The target is a conserved domain protein from Eubacteriales, and the sequence used here may be a single domain of it. Its binding site lies on helices, where an aromatic and nonpolar patch is bordered by charged side chains.

Target sequence: MYFSSEYADVQLWKGKSLLTWKKRATFDNYRAPATAALELIRQHGCDMVIDARNGFEDEKEDVEWGFAFLLPEMAKSGCRKVWFIMNEVNDIAEEMDMWTAEFLKYFEVGKVDDPEKIGD

Starting minibinder, 63 residues: MPELTENERAIRDIAEAMVRVYGPDAPREAEEFNQFLRDRGRGLSEEEFRQLLAEIERLLAAQ

The predicted pose of the binder on its target:
């Protein structure tokens, strides 16, 4: 485990930076796990997995931070593809559409409902 | 206190993130970040980049 908090876990998994959301996080509680995931990408030059099965509607300022800093830095650091793990039925579909559109500016995007569908 | 514009908040947030991740290397990393964006047609203006570096230096000096 590279990083762990009440809100998220971050680890190297199948050679990828895996960010697992556990509960709604804002500001520092949101940005610290996201930053840890970026650190793994920089260290390994790897792709990313976001487990959003416990996903939530993000704070507007955190979305802006993600768009302005996190995503460009991930791309600069060598990430080329991002997987989202999402339940097929969820209440964040509109939020995820917004994130997907921004991620597609930098990355290939995959969506699965089961982490076992993500290859090494 | 006058409210920060959206642009000023974004620059502050980027500076804080750069210092958190890179520490003393943040100025160099910010130059690379801006060049990465310029190569994609999305770089900061000269004024915005100057503001970013100034904020980074201010944060580093406060450590």
């Amino acid at each position: 485990m590279y990083f762990s908090s009440e809100y998220a876990d971050v680890q190297l998994w199948k050679g990828k930076s895996l960010l697992t959301w556990k509960k709604r996080a804002t500001f520092d509680n949101y940005r610290a796990p996201a930053t840890a995931a970026l650190e793994l990408i920089r260290q390994h030059g790897c792709d990313m997995v976001i487990d959003a099965r416990n996903g939530f509607e993000d704070e507007k300022e955190d979305v802006e931070w993600g768009f302005a800093f996190l995503l460009p830095e991930m791309a600069k650091s060598g990430c080329r593809k991002v997987w989202f793990i999402m339940n097929e039925v969820n209440d964040i579909a509109e939020e995820m559409d917004m994130w997907t559109a921004e991620f597609l500016k930098y990355f290939e995007v995959g969506k699965v409902d089961d982490p076992e569908k993500i290859g090494d | 206190m006058p409210e920060l514009t959206e642009n000023e908040r974004a620059i502050r947030d980027i500076a804080e993130a750069m210092v958190r991740v890179y520490g003393p290397d943040a100025p160099r990393e910010a130059e690379e970040f801006n060049q990465f964006l310029r190569d994609r047609g999305r770089g900061l203006s000269e004024e915005e980049f100057r503001q970013l570096l100034a904020e980074i230096e201010r944060l580093l000096a406060a450590q």

At the start, Ile14, Ala17 and Met18 in binder helix 1 gather around target Phe69, while Phe33, Phe36 and Leu37 in helix 2 cover target Pro72. All structures and binding outcomes here are computed predictions, not measurements. Each trial mutates the parent sequence, meaning the best design so far.

## Trial 1

Does histidine in place of both Ala17 and Phe33 impair binding? Yes, predicted binding is severely impaired, and the parent sequence stays.

Binder Ala17 lies against target Trp65 and Phe69, and binder Phe33 against target Phe69, Pro72 and Glu73. The variant cannot be placed reliably, so its contacts are unknown. A ring may be too bulky at position 17, but the two mutations cannot be judged separately.

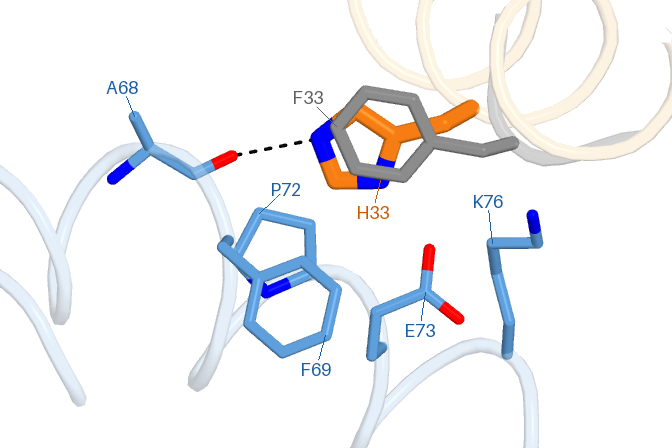
Histidine (orange, new) in place of binder Phe33 (gray, old), with target residues including Phe69, Pro72 and Glu73 in blue. In every panel, a dashed line is a polar contact in that particular model; some don't hold up in repeat predictions, and the text doesn't count them.

## Trial 2

How should a variant with threonine in place of Arg20, asparagine in place of Phe33 and lysine in place of Arg42 rank against the parent sequence? Far below it in predicted binding, so it is dropped.

Binder Arg20 only grazes the target, whereas the binder's loop residue Arg42 pairs with target Glu102 and hydrogen-bonds to Tyr106. No dependable complex emerges. Lysine keeps the charge, so the likelier cost is small, polar asparagine failing to cover target Phe69 and Pro72 as a ring does.

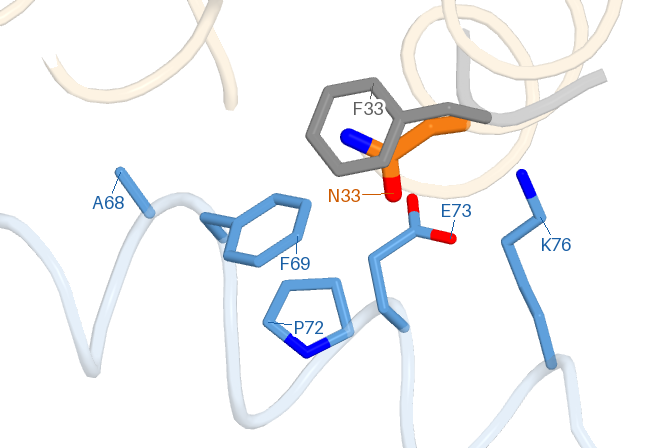
Asparagine in place of binder Phe33, beside target Phe69, Pro72 and Glu73.

## Trial 3

Is the combination of histidine in place of Glu6, glycine in place of Met18 and tyrosine in place of Phe33 enhancing, neutral or detrimental? Strongly detrimental to predicted affinity, and it is discarded.

Binder Glu6 forms a salt bridge with target Lys60, and binder Met18 and Phe33 both touch target Phe69. The variant's placement is uncertain. Glycine removes a packing side chain and tends to loosen helices, while tyrosine's hydroxyl may lack room.

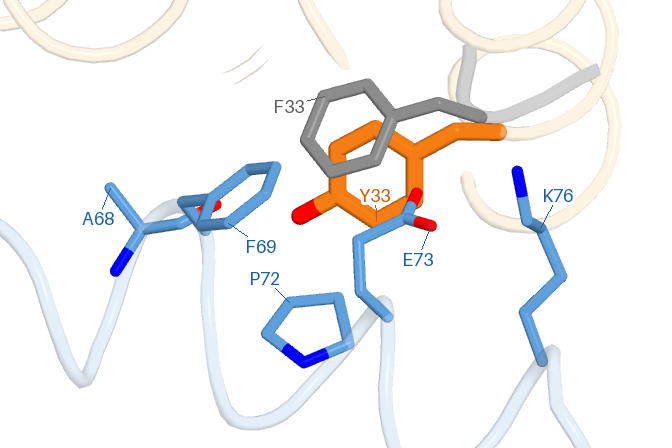
Tyrosine in place of binder Phe33, overlaid on the earlier pose near target Phe69, Pro72 and Glu73.

## Trial 4

Say the binder carries glutamate in place of Asp13 and lysine in place of Met18: gain, loss or no real change? A large predicted loss of binding, so neither is kept.

Binder Asp13 pairs with target Arg31, and glutamate preserves that charge. Lysine, however, brings a charge to where methionine meets target Phe69. This seems the greater liability, though there is no trustworthy structure to confirm it.

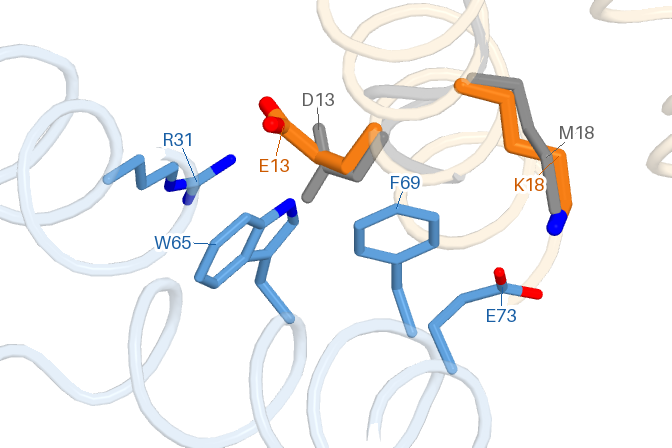
Glutamate in place of binder Asp13 and lysine in place of Met18, overlaid on the earlier pose near target Arg31 and Phe69.

## Trial 5

With arginine in place of Tyr22 and phenylalanine in place of Arg40, would the complex be more or less stable? Much less stable, by prediction, and the parent sequence stands.

Binder Tyr22 hydrogen-bonds to target Arg42 and Glu73, and binder Arg40 to the backbone of target Lys105. The variant finds no convincing fit. The new arginine may repel target Arg42, and a phenylalanine side chain cannot donate the hydrogen bond to the backbone.

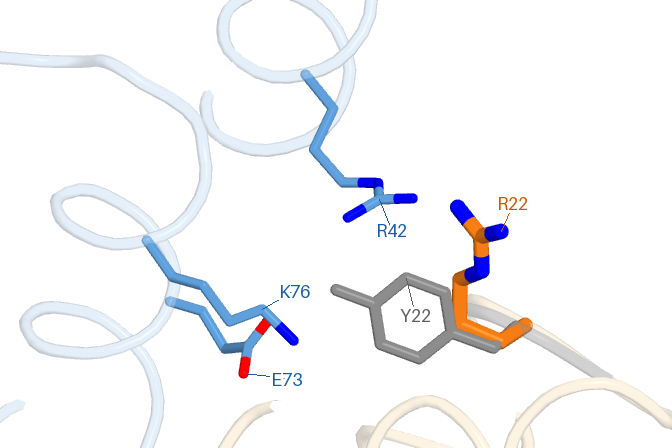
Arginine in place of binder Tyr22, overlaid on the earlier pose near target Arg42, Glu73 and Lys76.

## Trial 6

Do glutamate in place of Phe36 and glutamine in place of Arg42 impair binding? Yes, modelled binding falls sharply, and both are dropped.

Binder Phe36 rests on target Pro72, Ala75 and Lys76. The new contacts are unresolved, but glutamate would replace that broad nonpolar cover with a charge, and neutral glutamine cannot keep the loop's salt bridge to target Glu102.

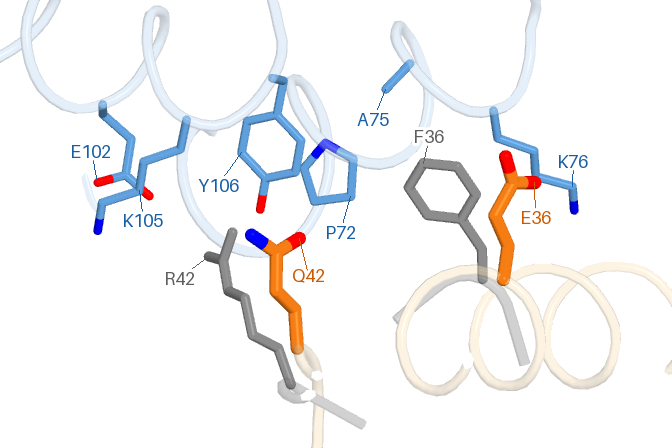
Glutamate in place of binder Phe36 and glutamine in place of Arg42, with target Pro72, Lys76, Glu102 and Tyr106.

## Trial 7

Where does a variant with arginine in place of Glu6 and glutamine in place of Glu29 rank? Above the parent sequence in predicted binding, and both mutations carry forward.

Binder position 6 switches its salt bridge from target Lys60 to Glu64, although Lys60 remains nearby as a like charge. Binder Gln29 gives up salt bridges to target Arg42 and Lys76, but hydrogen-bonds to Lys76 and no longer sets a negative charge beside target Glu73. Binder Tyr22 now also leans on Glu73. Relief of that repulsion may help, though neither mutation is tested alone.

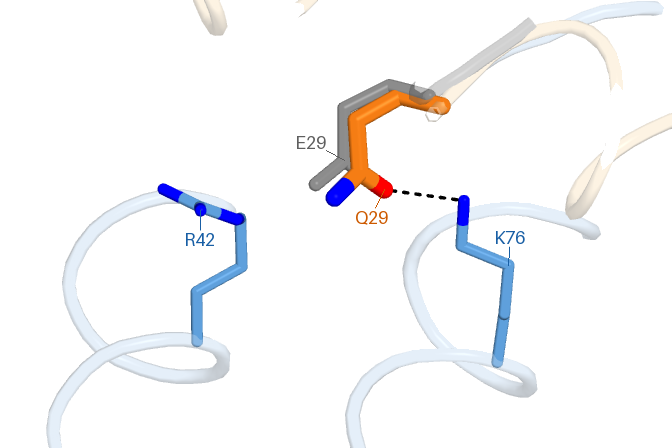
Glutamine in place of binder Glu29, with target Arg42 and Lys76.

## Trial 8

Are tyrosine in place of Val21 and aspartate in place of Gln29 together enhancing, neutral or detrimental? Highly detrimental to computed affinity, so the parent sequence stays.

Binder Val21 sits against target Arg42, and binder Gln29 bonds to target Lys76. With no reliable model of the variant, the causes are inferred: tyrosine may crowd the valine's space, and aspartate returns negative charge near target Glu73.

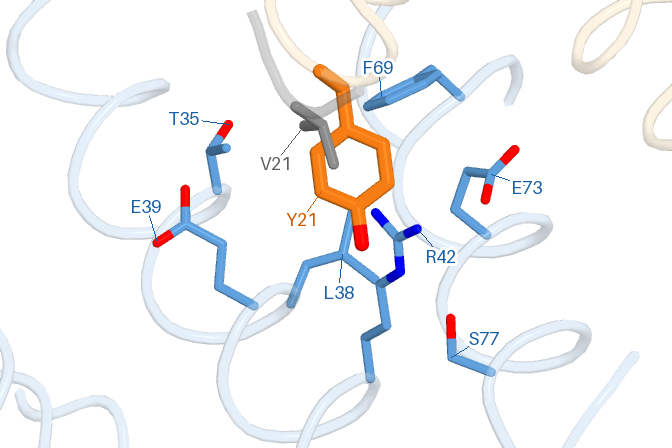
Tyrosine in place of binder Val21, with target Thr35, Leu38, Arg42 and Phe69.

## Trial 9

Say we put valine in place of Ile14 and histidine in place of Phe33: gain, loss or no real change? A large gain in predicted binding, making this the parent sequence.

Binder Val14 keeps the contact with target Phe69. Binder His33 retains the ring's packing against target Phe69, Pro72 and Glu73, and adds hydrogen bonds to Glu73 and the backbone of Ala68. Binder Ala17, Met18 and Leu37 gain contact with target Trp65, Glu73 and Tyr106, respectively.

The hydrogen bonds offer a plausible explanation, though valine may contribute. Histidine at 33 also appears in Trial 1, which suggests that the loss there comes from His17, or that His33 needs the smaller residue at 14.

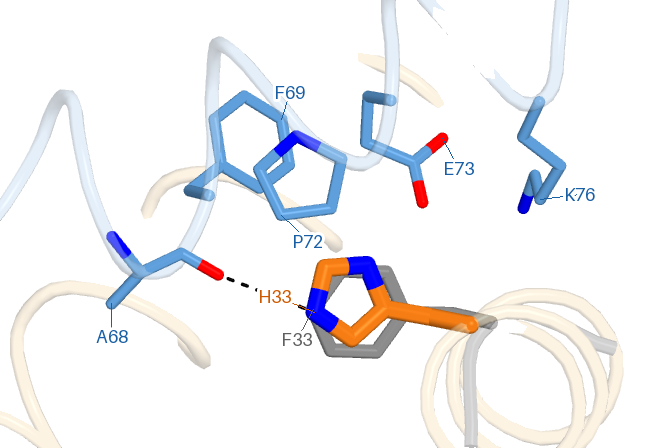
Histidine in place of binder Phe33, with target Ala68, Phe69, Pro72 and Glu73.

## Trial 10

With phenylalanine in place of both Val14 and Arg42, and leucine in place of Val21, would the complex be more or less stable? It is predicted to be far less stable, and none is kept.

Binder Val14 and Val21 touch target Phe69 and Arg42, respectively, while the binder's own Arg42 now only brushes the target. The variant has no clear docking position. Enlarging the valines may hold helix 1 away from the surface.

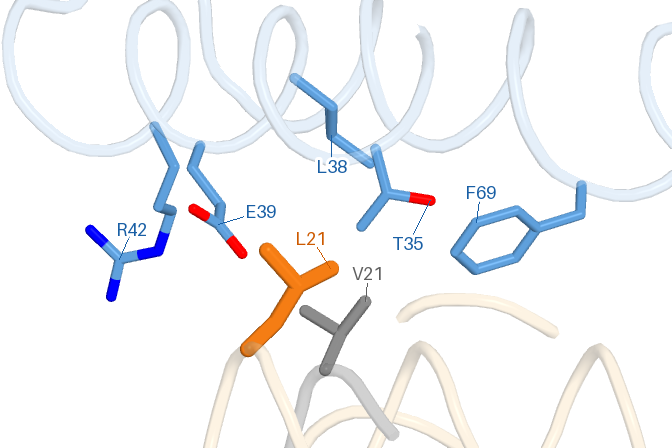
Leucine in place of binder Val21, with target Thr35, Leu38 and Arg42.

## Trial 11

Do phenylalanine in place of Ala17 and tyrosine in place of Gln29 impair binding? Yes, predicted binding is much weaker, leaving the parent sequence unchanged.

Binder Ala17 tucks against target Trp65 and Phe69. No credible complex is found, as with histidine here, which hints that rings do not fit. Tyrosine may also disrupt the hydrogen bonding between binder position 29 and target Lys76.

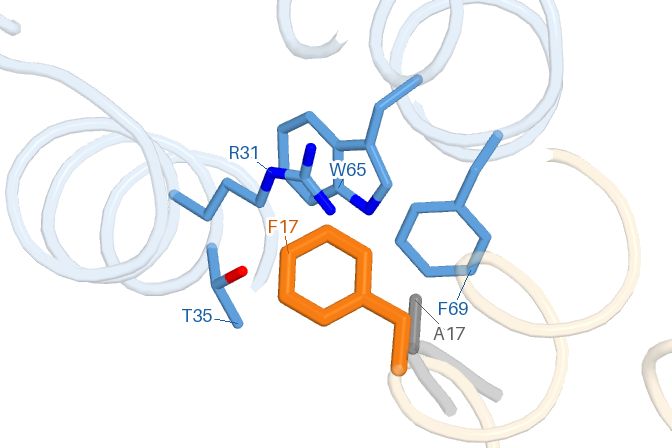
Phenylalanine in place of binder Ala17, overlaid on the earlier pose near target Trp65 and Phe69.

## Trial 12

How does a variant with alanine in place of Asp13, leucine in place of Met18 and methionine in place of Leu52 rank? Above the parent sequence in modelled binding, and it takes over.

Binder Ala13 loses the salt bridge to target Arg31, while binder Arg9 gains one to target Glu61. Binder Leu18 stays on target Phe69 but leaves Glu73, and position 52, in helix 3, has no lasting target contact before or after. Binder Gln29 loses its backbone hydrogen bond to target Lys76, and binder Leu37 its contact with target Tyr106. These exchanges do not clearly explain the improvement.

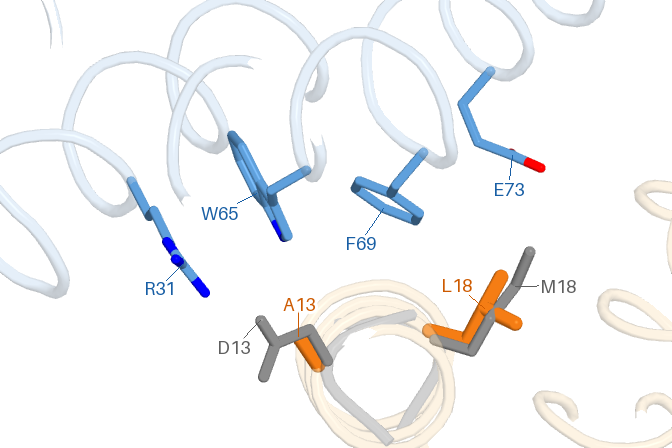
Leucine in place of binder Met18 and alanine in place of Asp13, with target Arg31, Trp65, Phe69 and Glu73.

## Trial 13

Are glutamate in place of Asp39 and lysine in place of Arg42 enhancing, neutral or detrimental? About neutral for predicted affinity, so the parent sequence is retained.

Neither acid at binder position 39 steadily engages the target. Binder Lys42 keeps the salt bridge to target Glu102 but loses the hydrogen bond to Tyr106, suggesting that this bond matters little.

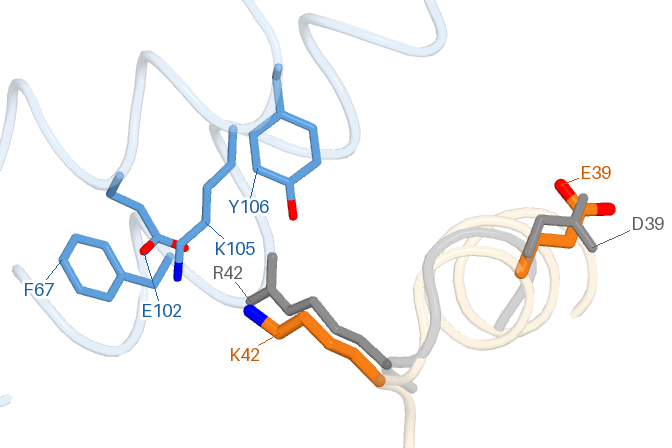
Lysine in place of binder Arg42 and glutamate in place of Asp39, with target Glu102, Lys105 and Tyr106.

## Trial 14

Say the binder has leucine in place of Ala10 and serine in place of Ala17: gain, loss or no real change? A gain in computed binding, and both carry forward.

Binder Ala10 makes no consistent contact, whereas leucine reaches target Glu64, Trp65 and Ala68. Binder Ser17 stays against target Phe69 and exchanges packing on Trp65 for a hydrogen bond to it. The added nonpolar cover, the compact hydroxyl or both could account for the gain.

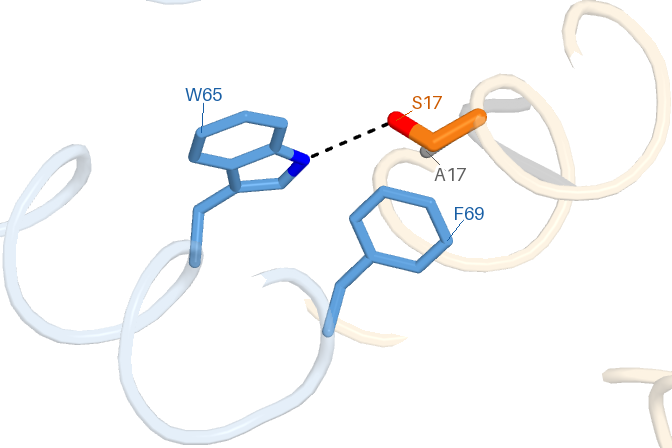
Serine in place of binder Ala17, with target Trp65 and Phe69.

## Trial 15

Would arginine in place of Val14 and asparagine in place of Leu18 make the complex more or less stable? Far less stable in the prediction, so both are discarded.

Both original binder residues press against target Phe69. The variant's arrangement is undetermined, but charged and polar groups probably shield that ring poorly and are costly to remove from water.

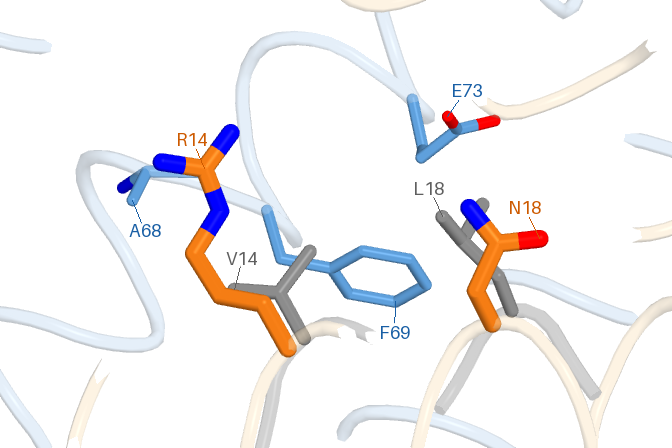
Arginine in place of binder Val14 and asparagine in place of Leu18, with target Ala68, Phe69 and Glu73.

## Trial 16

Do glutamate in place of Arg9, lysine in place of Leu18 and leucine in place of Phe36 impair binding? Yes, expected binding drops steeply, and the parent sequence remains.

No well-defined complex results, and each mutation could contribute. Binder Glu9 would face target Glu61 with a like charge, and lysine would put a charge beside target Phe69. Leucine offers less surface than the ring spanning target Pro72, Ala75, Lys76 and Tyr106.

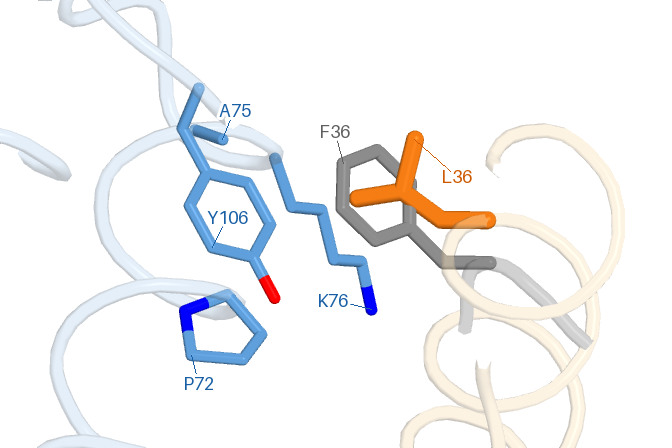
Leucine in place of binder Phe36, with target Pro72, Ala75, Lys76 and Tyr106.

## Trial 17

Where does a variant with glutamine in place of Ala13 and phenylalanine in place of Leu37 rank? Far below the parent sequence in predicted binding, so it is dropped.

Binder Ala13 only skims the target, while glutamine hydrogen-bonds to target Glu61. Binder Phe37 keeps leucine's contact with target Pro72 and adds Ala68 and Tyr106. Binder Val14 and Gln29 also gain contacts, though Tyr22 stops packing against target Glu73. The contacts do not explain so large a loss; strain from the added bulk is one possibility.

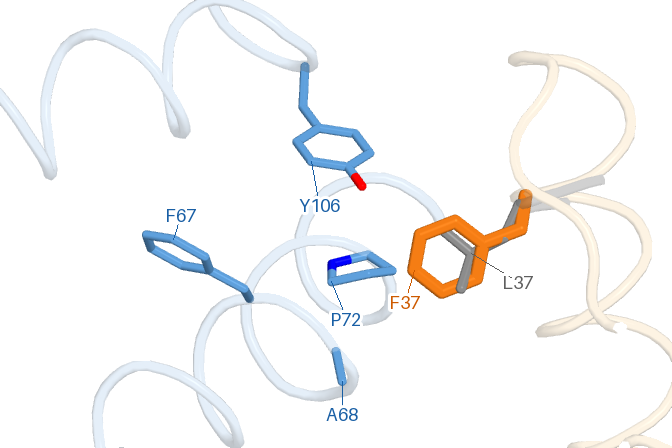
Phenylalanine in place of binder Leu37, with target Phe67, Ala68, Pro72 and Tyr106.

## What the target asks of a binder

The best design comes from Trial 14 and includes the mutations of Trials 7, 9 and 12. Its predicted binding is far better than that of the start, and its interface is modelled with confidence.

Final sequence: MPELTRNERLIRAVAESLVRVYGPDAPRQAEEHNQFLRDRGRGLSEEEFRQMLAEIERLLAAQ

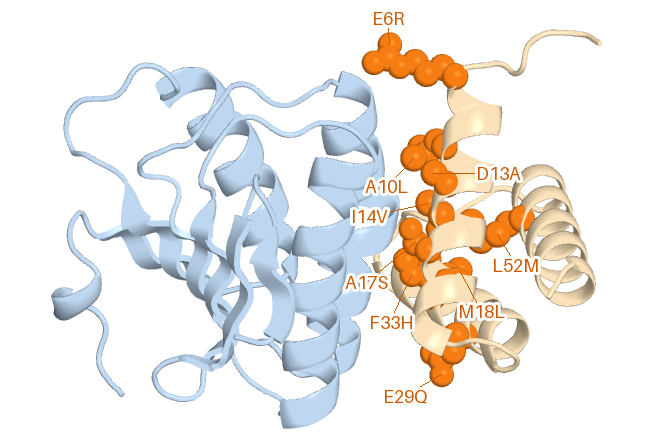
The final complex, with the target pale blue, the binder pale orange and side chains that differ from the start as orange spheres.

Because mutations come in groups, preferences at single positions are inferences. The predictions favor modest nonpolar side chains around target Phe69, supplied by binder Val14 and Leu18, with Leu10 and a small Ser17 engaging target Trp65. In helix 2, they favor His33, which both packs and hydrogen-bonds, alongside Phe36 and Leu37 over target Pro72.

At the rim, they favor binder Arg6 and Arg9 opposite target Glu64 and Glu61, and neutral hydrogen-bonding residues, binder Tyr22 and Gln29, opposite target Glu73 and Lys76. Arginine and lysine both appear acceptable at binder position 42. They disfavor designs with rings at binder position 17, extra bulk at 14, 21 or 37, charged or polar groups at 14, 18 or 36, glycine at 18, or asparagine or tyrosine at 33.